Minibinder mutations against a Xanthomonadales arginine repressor

The target was the arginine repressor from Xanthomonadales, possibly just one domain of it: MARTAADLDQTLLELISNDRISDQFELQAALAKAGKVVSQPTLSRHLTRLGISKRNGRYAPPGDGSPGATAVLSAPPNLIVLRTKPGFANAVAAVLDHQPLPGQAGTIAGDDTVFIALREGHALQTLIDAARLRFLDEP

Starting minibinder: MTKKERRALILGLRAGSSENFGAEYEEYKNYAKENGVDIEKISKRVNKILDKYFGYYPEDDDEEKIEEKLDKLNEVIEKLQ

Structure prediction before any mutation:
């Protein structure tokens, strides 16, 4: 019984890690192909329990190293502000250092806040949209 | 939406909400193939509707709440017929 639940969980985590799966119906189909049949109410409960959410347009496992933001705000003319959970701003900044957003000139991170400066000649809205896609969770 | 697309939508909604997903999903796929329905298009619409009811499931939802959501989904399916 515990092994069967862990087997479903493991299959689920493997699928979302190996494939770009963007919605629950698609995930149900992938699970069924792997021999795991679940209804959407059951699947949704497992996704919630495991802390799986969509980010960058696909399901991502919990603790996959992808830190999140709670809000993305504009501060015109050339700054955007990311709010994070307390203590998590540095993790977001590390992602930004490794994979800069379009037009990113630099960042400053506090405890729960990251400022991102826009480089001259780039659109603030493009930076906002990219930050939202990368760091905000989707249902 | 064509009549064939509506029937495919109904089949997809039934499959997604069913504990017998595997068999019902095969029925859905077969219907779409036999009737020239763009299954990717309809599957996105199926997911949008199902996500409205089951896209977020807090751990404190009990079986009664789940049945209520299923009842509301069944009302949607009945209206499509």
């Amino acid at each position: 019984m515990a092994r069967t639940a862990a087997d479903l969980d493991q299959t689920l985590l493997e699928l979302i890690s190996n494939d770009r799966i963007s919605d629950q119906f698609e995930l149900q189909a992938a699970l069924a192909k792997a021999g795991k049949v679940v209804s959407q109410p059951t699947l949704s409960r497992h996704l919630t329990r495991l802390g799986i959410s969509k980010r960058n347009g696909r399901y991502a496992p919990p603790g996959d190293g992808s830190p999140g933001a709670t809000a993305v705000l504009s501060a015109p003319p050339n700054l955007i502000v990311l709010r994070t959970k307390p203590g998590f701003a540095n993790a977001v900044a590390a992602v930004l250092d490794h994979q800069p957003l379009p037009g990113q000139a630099g960042t400053i991170a506090g405890d729960d806040t990251v400022f991102i400066a826009l480089r001259e000649g780039h659109a603030l809205q493009t930076l906002i949209d990219a930050a939202r896609l990368r760091f905000l969770d989707e249902p | 939406m064509t009549k064939k697309e509506r029937r495919a939508l109904i089949l997809g909604l039934r499959a997604g909400s069913s504990e017998n997903f595997g068999a019902e999903y095969e029925e859905y796929k077969n219907y779409a193939k036999e009737n020239g329905v763009d299954i990717e298009k309809i599957s996105k619409r199926v997911n949008k509707i199902l996500d409205k009811y089951f896209g977020y499931y807090p751990e404190d939802d009990d079986e009664e709440k789940i049945e209520e959501k299923l009842d509301k989904l069944n009302e949607v399916i009945e209206k499509l017929q």

All structures and effects here were computed, and none was confirmed by experiment.

1. Binding with N47L and D62E was predicted to worsen sharply. Binder Asn47 had rested against target Asp23 and Phe25 and hydrogen-bonded to the backbone of Gln24 and Phe25, while binder Asp62 had no steady partner. The candidate could not be placed reliably. Leucine's side chain cannot form those bonds, a plausible cost, though neither mutation was tested alone.

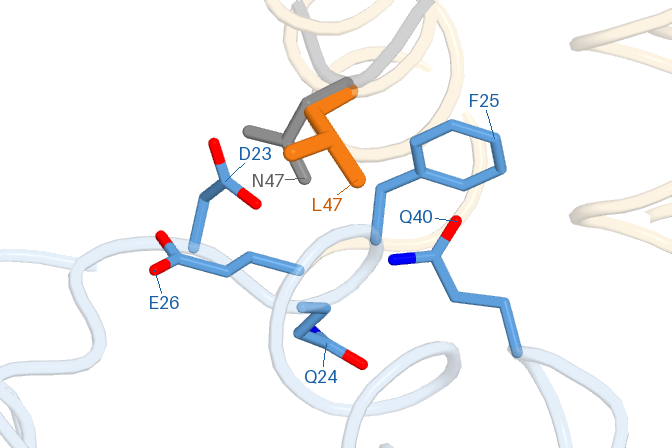
N47L laid onto the earlier pose near target Asp23, Gln24 and Phe25, with the old side chain gray, the new one orange and target residues blue. Dashes in these pictures mark polar contacts in a single prediction; the discussion ignores those that don't recur across predictions.

2. For the E19V and L70M variant, the predicted strength of binding shrank greatly. Binder Glu19, in a loop, had hydrogen-bonded to target Ser39, and Leu70 in the binder's fourth helix only grazed target Pro41. No trustworthy pose emerged. Valine has no polar group to offer the serine, but the methionine may also have contributed.

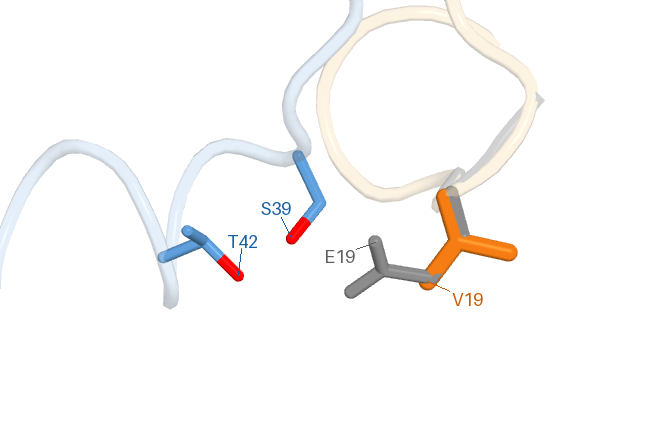
E19V beside target Ser39 and Thr42.

3. The predicted effect of E19R was much weaker binding. Again the binding mode was uncertain, and this time replacing the glutamate was enough. Arginine is longer, positive and a hydrogen-bond donor, so both substitutions here fit the idea that target Ser39 favors an acceptor at this distance.

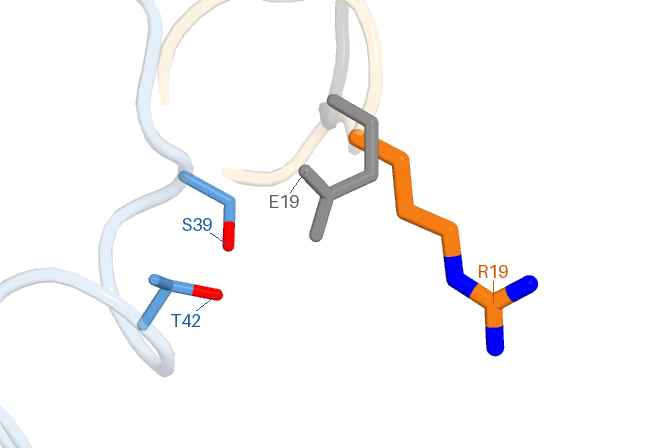
E19R beside target Ser39 and Thr42.

4. Relative to the template, still the starting design, G22A and P58S made the predicted interaction stronger. In the binder's second helix, Ala22 settled against target Val37, which glycine had only brushed. In the binder's loop, Ser58 gave up proline's faint contact with target Thr48, and the backbone bond from binder Phe54 to target Gln24 also went. Alanine adds a methyl group and suits a helix better than glycine, which may explain the gain, although the loop change could have helped. Both mutations entered the template.

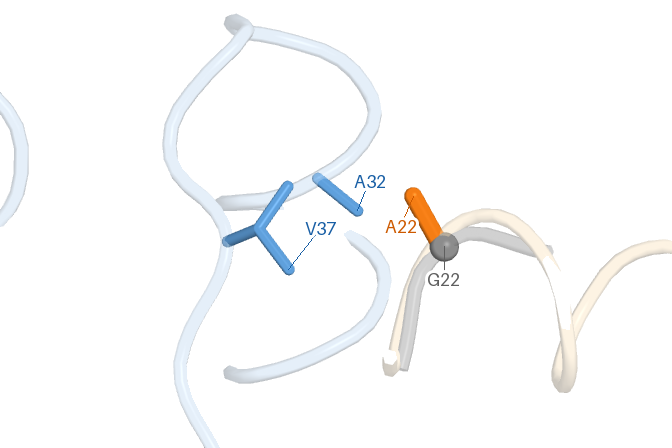
G22A near target Ala32 and Val37.

5. Binding with N47Y and F54L was predicted to hold about level. Binder Tyr47 stayed against target Asp23 and hydrogen-bonded to target Lys54, but lost asparagine's backbone bonds and its contact with Phe25. Binder Leu54 still covered target Gln40 and Pro41, without the bond to Ser44, and binder Leu50 left Gln40. Meanwhile, the backbones of binder Gly55, Tyr57 and Asp61 gained bonds to target Gln40, Ser44 and Arg45, respectively. Gains may have offset losses, so Asn47 was replaceable in this setting. The template stayed unchanged.

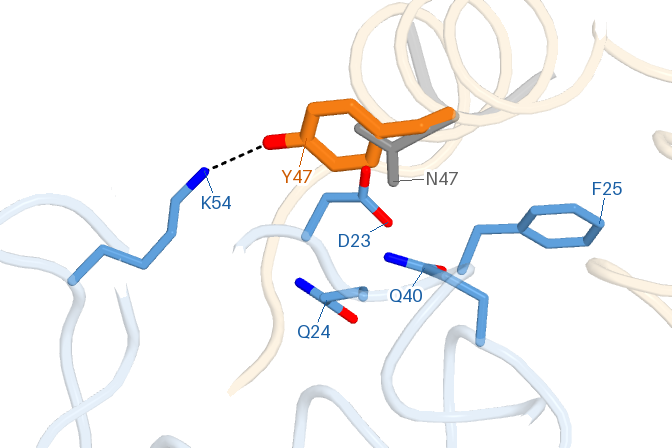
N47Y among target Asp23, Gln24, Phe25 and Lys54.

6. For the Y57L variant, the predicted strength of binding grew. In the template, the binder's loop residue Tyr57 had only skimmed target Pro41. Leucine nestled against Pro41, Ser44 and Arg45, and its backbone hydrogen-bonded to target Ser44 and Thr48. The smaller, branched side chain probably let the loop sit more snugly on this target helix. It was carried forward.

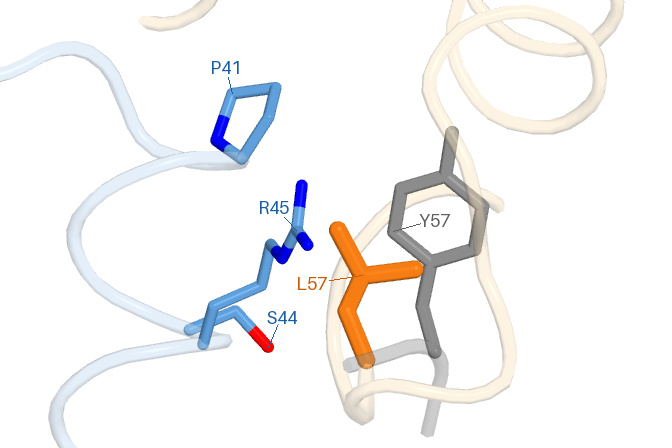
Y57L against target Pro41, Ser44 and Arg45.

7. The expected effect of L50G and Y56R was stronger binding. Glycine in the binder's third helix kept little of leucine's contact with target Gln40. Binder residue 56 moved from target Thr48 to Pro139, and binder Gly55 gained a backbone bond to target Ser44. Removing bulk may have helped the loop settle, and arginine might suit the target's acidic tail, though no salt bridge appeared. Both were kept, with their separate shares unknown.

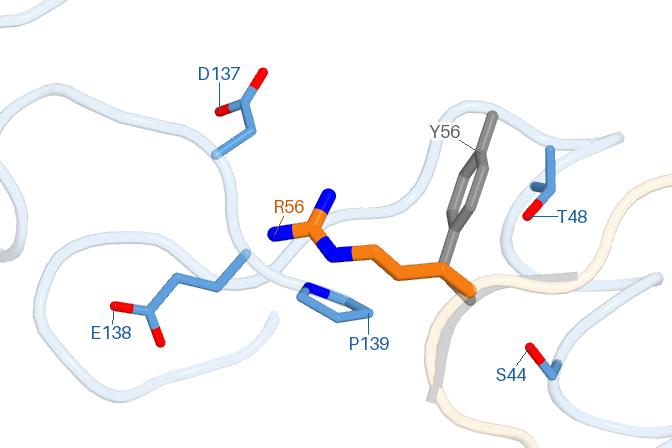
Y56R near target Thr48, Asp137, Glu138 and Pro139.

8. Relative to the template, Y25I and E59W made the predicted interaction far weaker. Binder Tyr25 had lain against target Phe25 and Ala29, whereas binder Glu59 scarcely reached target Arg49. The model found no convincing arrangement for this candidate. Losing an aromatic partner for Phe25 seemed a reasonable cause, but the bulky tryptophan could also have disturbed the loop.

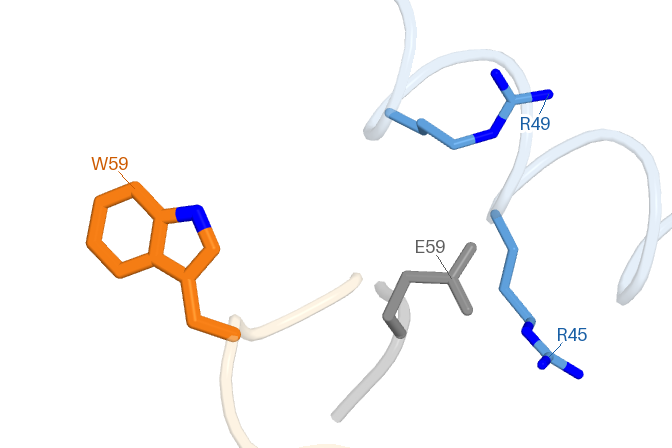
E59W laid onto the earlier pose near target Arg45 and Arg49.

9. Binding with V46I was predicted to hold roughly steady. Both residues, in the binder's third helix, contacted target Phe25. There was apparently room for the extra carbon but little benefit from it, and the template kept valine.

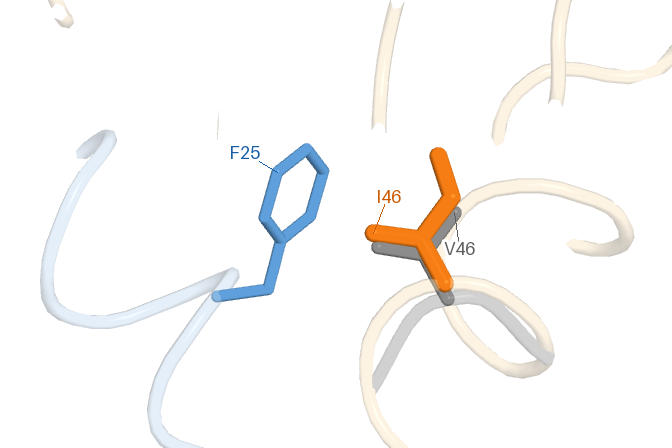
V46I next to target Phe25.

10. For the N47R and I66T variant, the predicted strength of binding shrank drastically. Binder Arg47 still touched target Asp23 and Phe25, trading asparagine's backbone bonds for a salt bridge to Asp23. Binder Thr66 kept isoleucine's contacts with target Pro41 and Arg45 and added a hydrogen bond to Arg45, while binder Glu59 came against target Arg49. These contacts did not readily explain the drop, especially as the N47Y candidate had tolerated losing the same backbone bonds. New polar contacts were no guarantee of improvement.

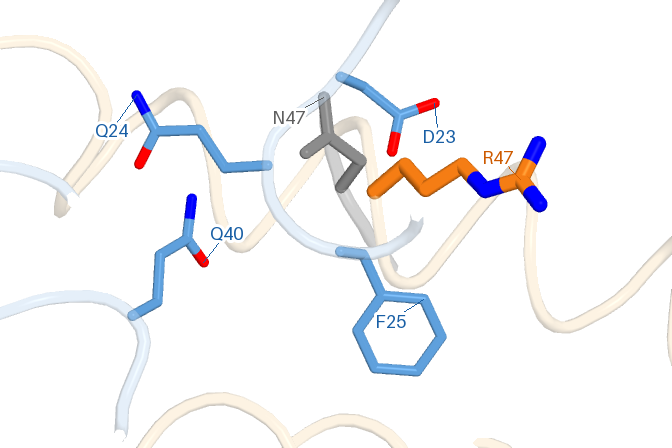
N47R among target Asp23, Gln24 and Phe25.

11. The computed effect of G12A and I66L was far weaker binding. Ala12, in the binder's first helix, pressed against target Phe25, which glycine had hardly touched. Binder Ser43 and Asn47 lost contact with that ring, and binder Asp51 lost its hydrogen bond to target Gln40. Binder Leu66 kept target Pro41 but no longer reached Arg45. The added methyl may have crowded an already filled pocket, although the leucine could share the blame.

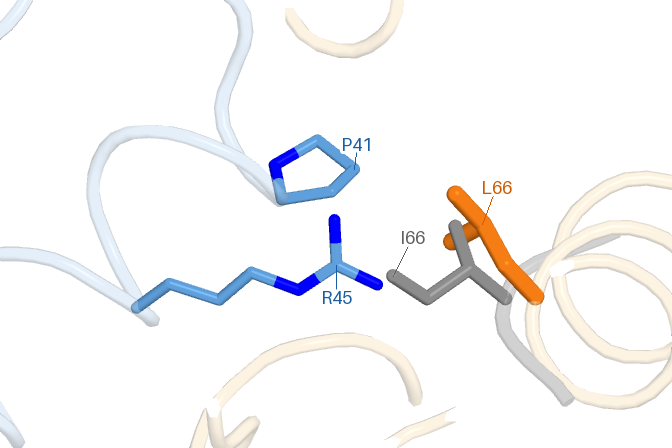
I66L near target Pro41 and Arg45.

12. Relative to the template, F21Y and D51P made the predicted interaction much weaker. Binder Phe21 had spanned target Phe25, Gln28, Ala29 and Ala32, and binder Asp51 had bonded to target Gln40. No dependable pose was obtained. Proline cannot supply that side-chain bond and tends to break helices, so it was one suspect, alongside tyrosine's added hydroxyl.

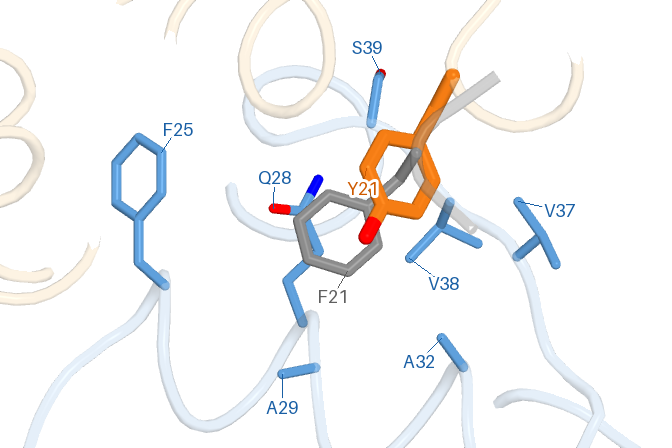
F21Y near target Phe25, Gln28, Ala29 and Ala32.

13. Binding with F21Y and Y28F was predicted to worsen severely. Binder Tyr21 retained phenylalanine's contacts and added a hydrogen bond to the backbone of target Ala29. Binder Phe28 still met target Phe25, but binder Gly55 lost its bond to target Ser44. Such modest changes left the large drop mostly unexplained. F21Y was common to this candidate and the previous one, hinting that a hydroxyl fits poorly on this largely nonpolar patch.

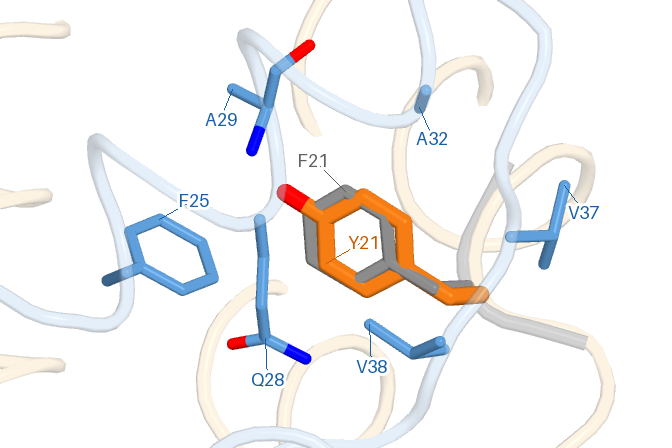
F21Y against target Phe25, Gln28, Ala29 and Ala32.

14. For the F21T and A22I variant, the predicted strength of binding shrank steeply. The template's Phe21 had covered the target helix from Phe25 to Ala32, with its Ala22 against target Val37. The candidate had no credible placement. Threonine offers much less nonpolar surface, isoleucine may have been too large beside Val37, and both favor helices less than alanine does.

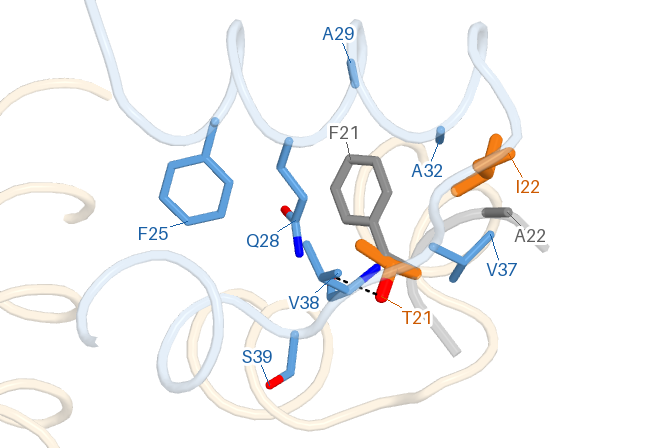
F21T and A22I near target Phe25, Ala29, Ala32 and Val37.

15. The predicted effect of L57E and E59D was weaker binding. Binder Glu57 kept neither leucine's contacts with target Pro41 and Ser44 nor its backbone bonds to Ser44 and Thr48. Binder Asp59 lost a marginal contact with target Arg49, and binder Gly55 let go of target Gln24 and Ser44. Together with Y57L, this suggested that a compact nonpolar residue anchors the loop better than an aromatic or acidic one.

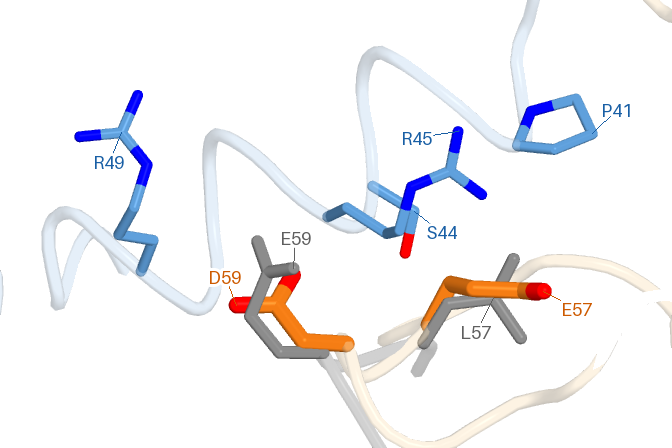
L57E and E59D near target Pro41, Ser44, Arg45 and Arg49.

16. Relative to the template, R56Y and E63G made the predicted interaction neither appreciably stronger nor weaker. Binder Tyr56 touched target Pro139 just as arginine had. Gly63, in the binder's fourth helix, gave up the salt bridge to target Arg45, and binder Ile66 also lost contact with Arg45. Unless the mutations offset each other, neither that bridge nor the positive charge at binder position 56 mattered much. The template was retained.

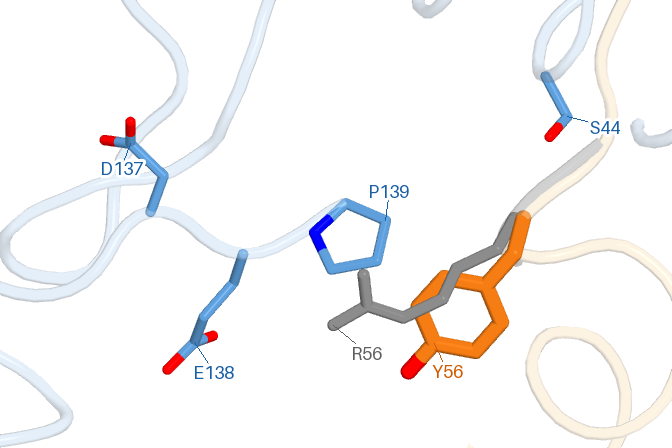
R56Y near target Ser44, Asp137, Glu138 and Pro139.

The best design overall was candidate 7, carrying G22A, L50G, Y56R, Y57L and P58S. It had a confidently modelled interface and was predicted to bind far better than the start: MTKKERRALILGLRAGSSENFAAEYEEYKNYAKENGVDIEKISKRVNKIGDKYFGRLSEDDDEEKIEEKLDKLNEVIEKLQ

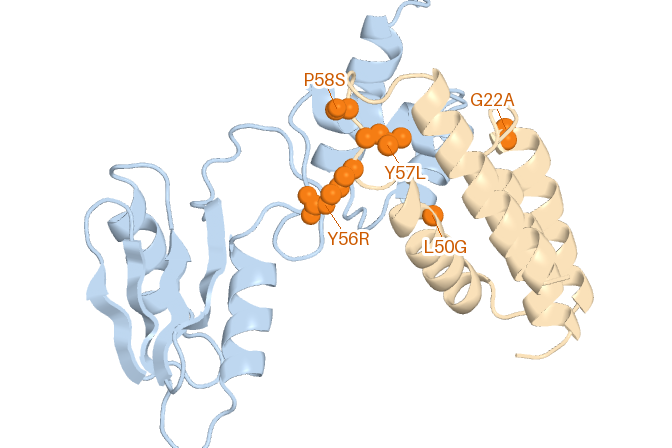
The final complex, with the target pale blue, the binder pale orange and side chains that differ from the start as orange spheres.

The predictions favored enclosing target Phe25 with the binder's aromatic Phe21, Tyr25 and Tyr28, plus Ser43, Asn47 and valine or isoleucine at position 46. They also favored a small alanine at binder position 22 against target Val37, and glutamate at 19 facing target Ser39 and Thr42. Around target Gln40, Pro41 and Ser44, the preferred binder offered Asp51 as a hydrogen-bond acceptor, nonpolar side chains at 54 and 66, and a compact leucine at 57. Backbone bonds from binder Gly16, Phe54, Gly55 and Leu57 completed the fit.

The clearest mutation to avoid was E19R. On the less certain evidence of paired mutations, the predictions also disfavored hydroxyl-bearing residues at binder position 21, loss of the ring at 25, extra bulk at 12 or 22, proline at 51 and an acid at 57. Binder positions 47 and 66 looked risky to change, while 46, 56 and 63 appeared more forgiving.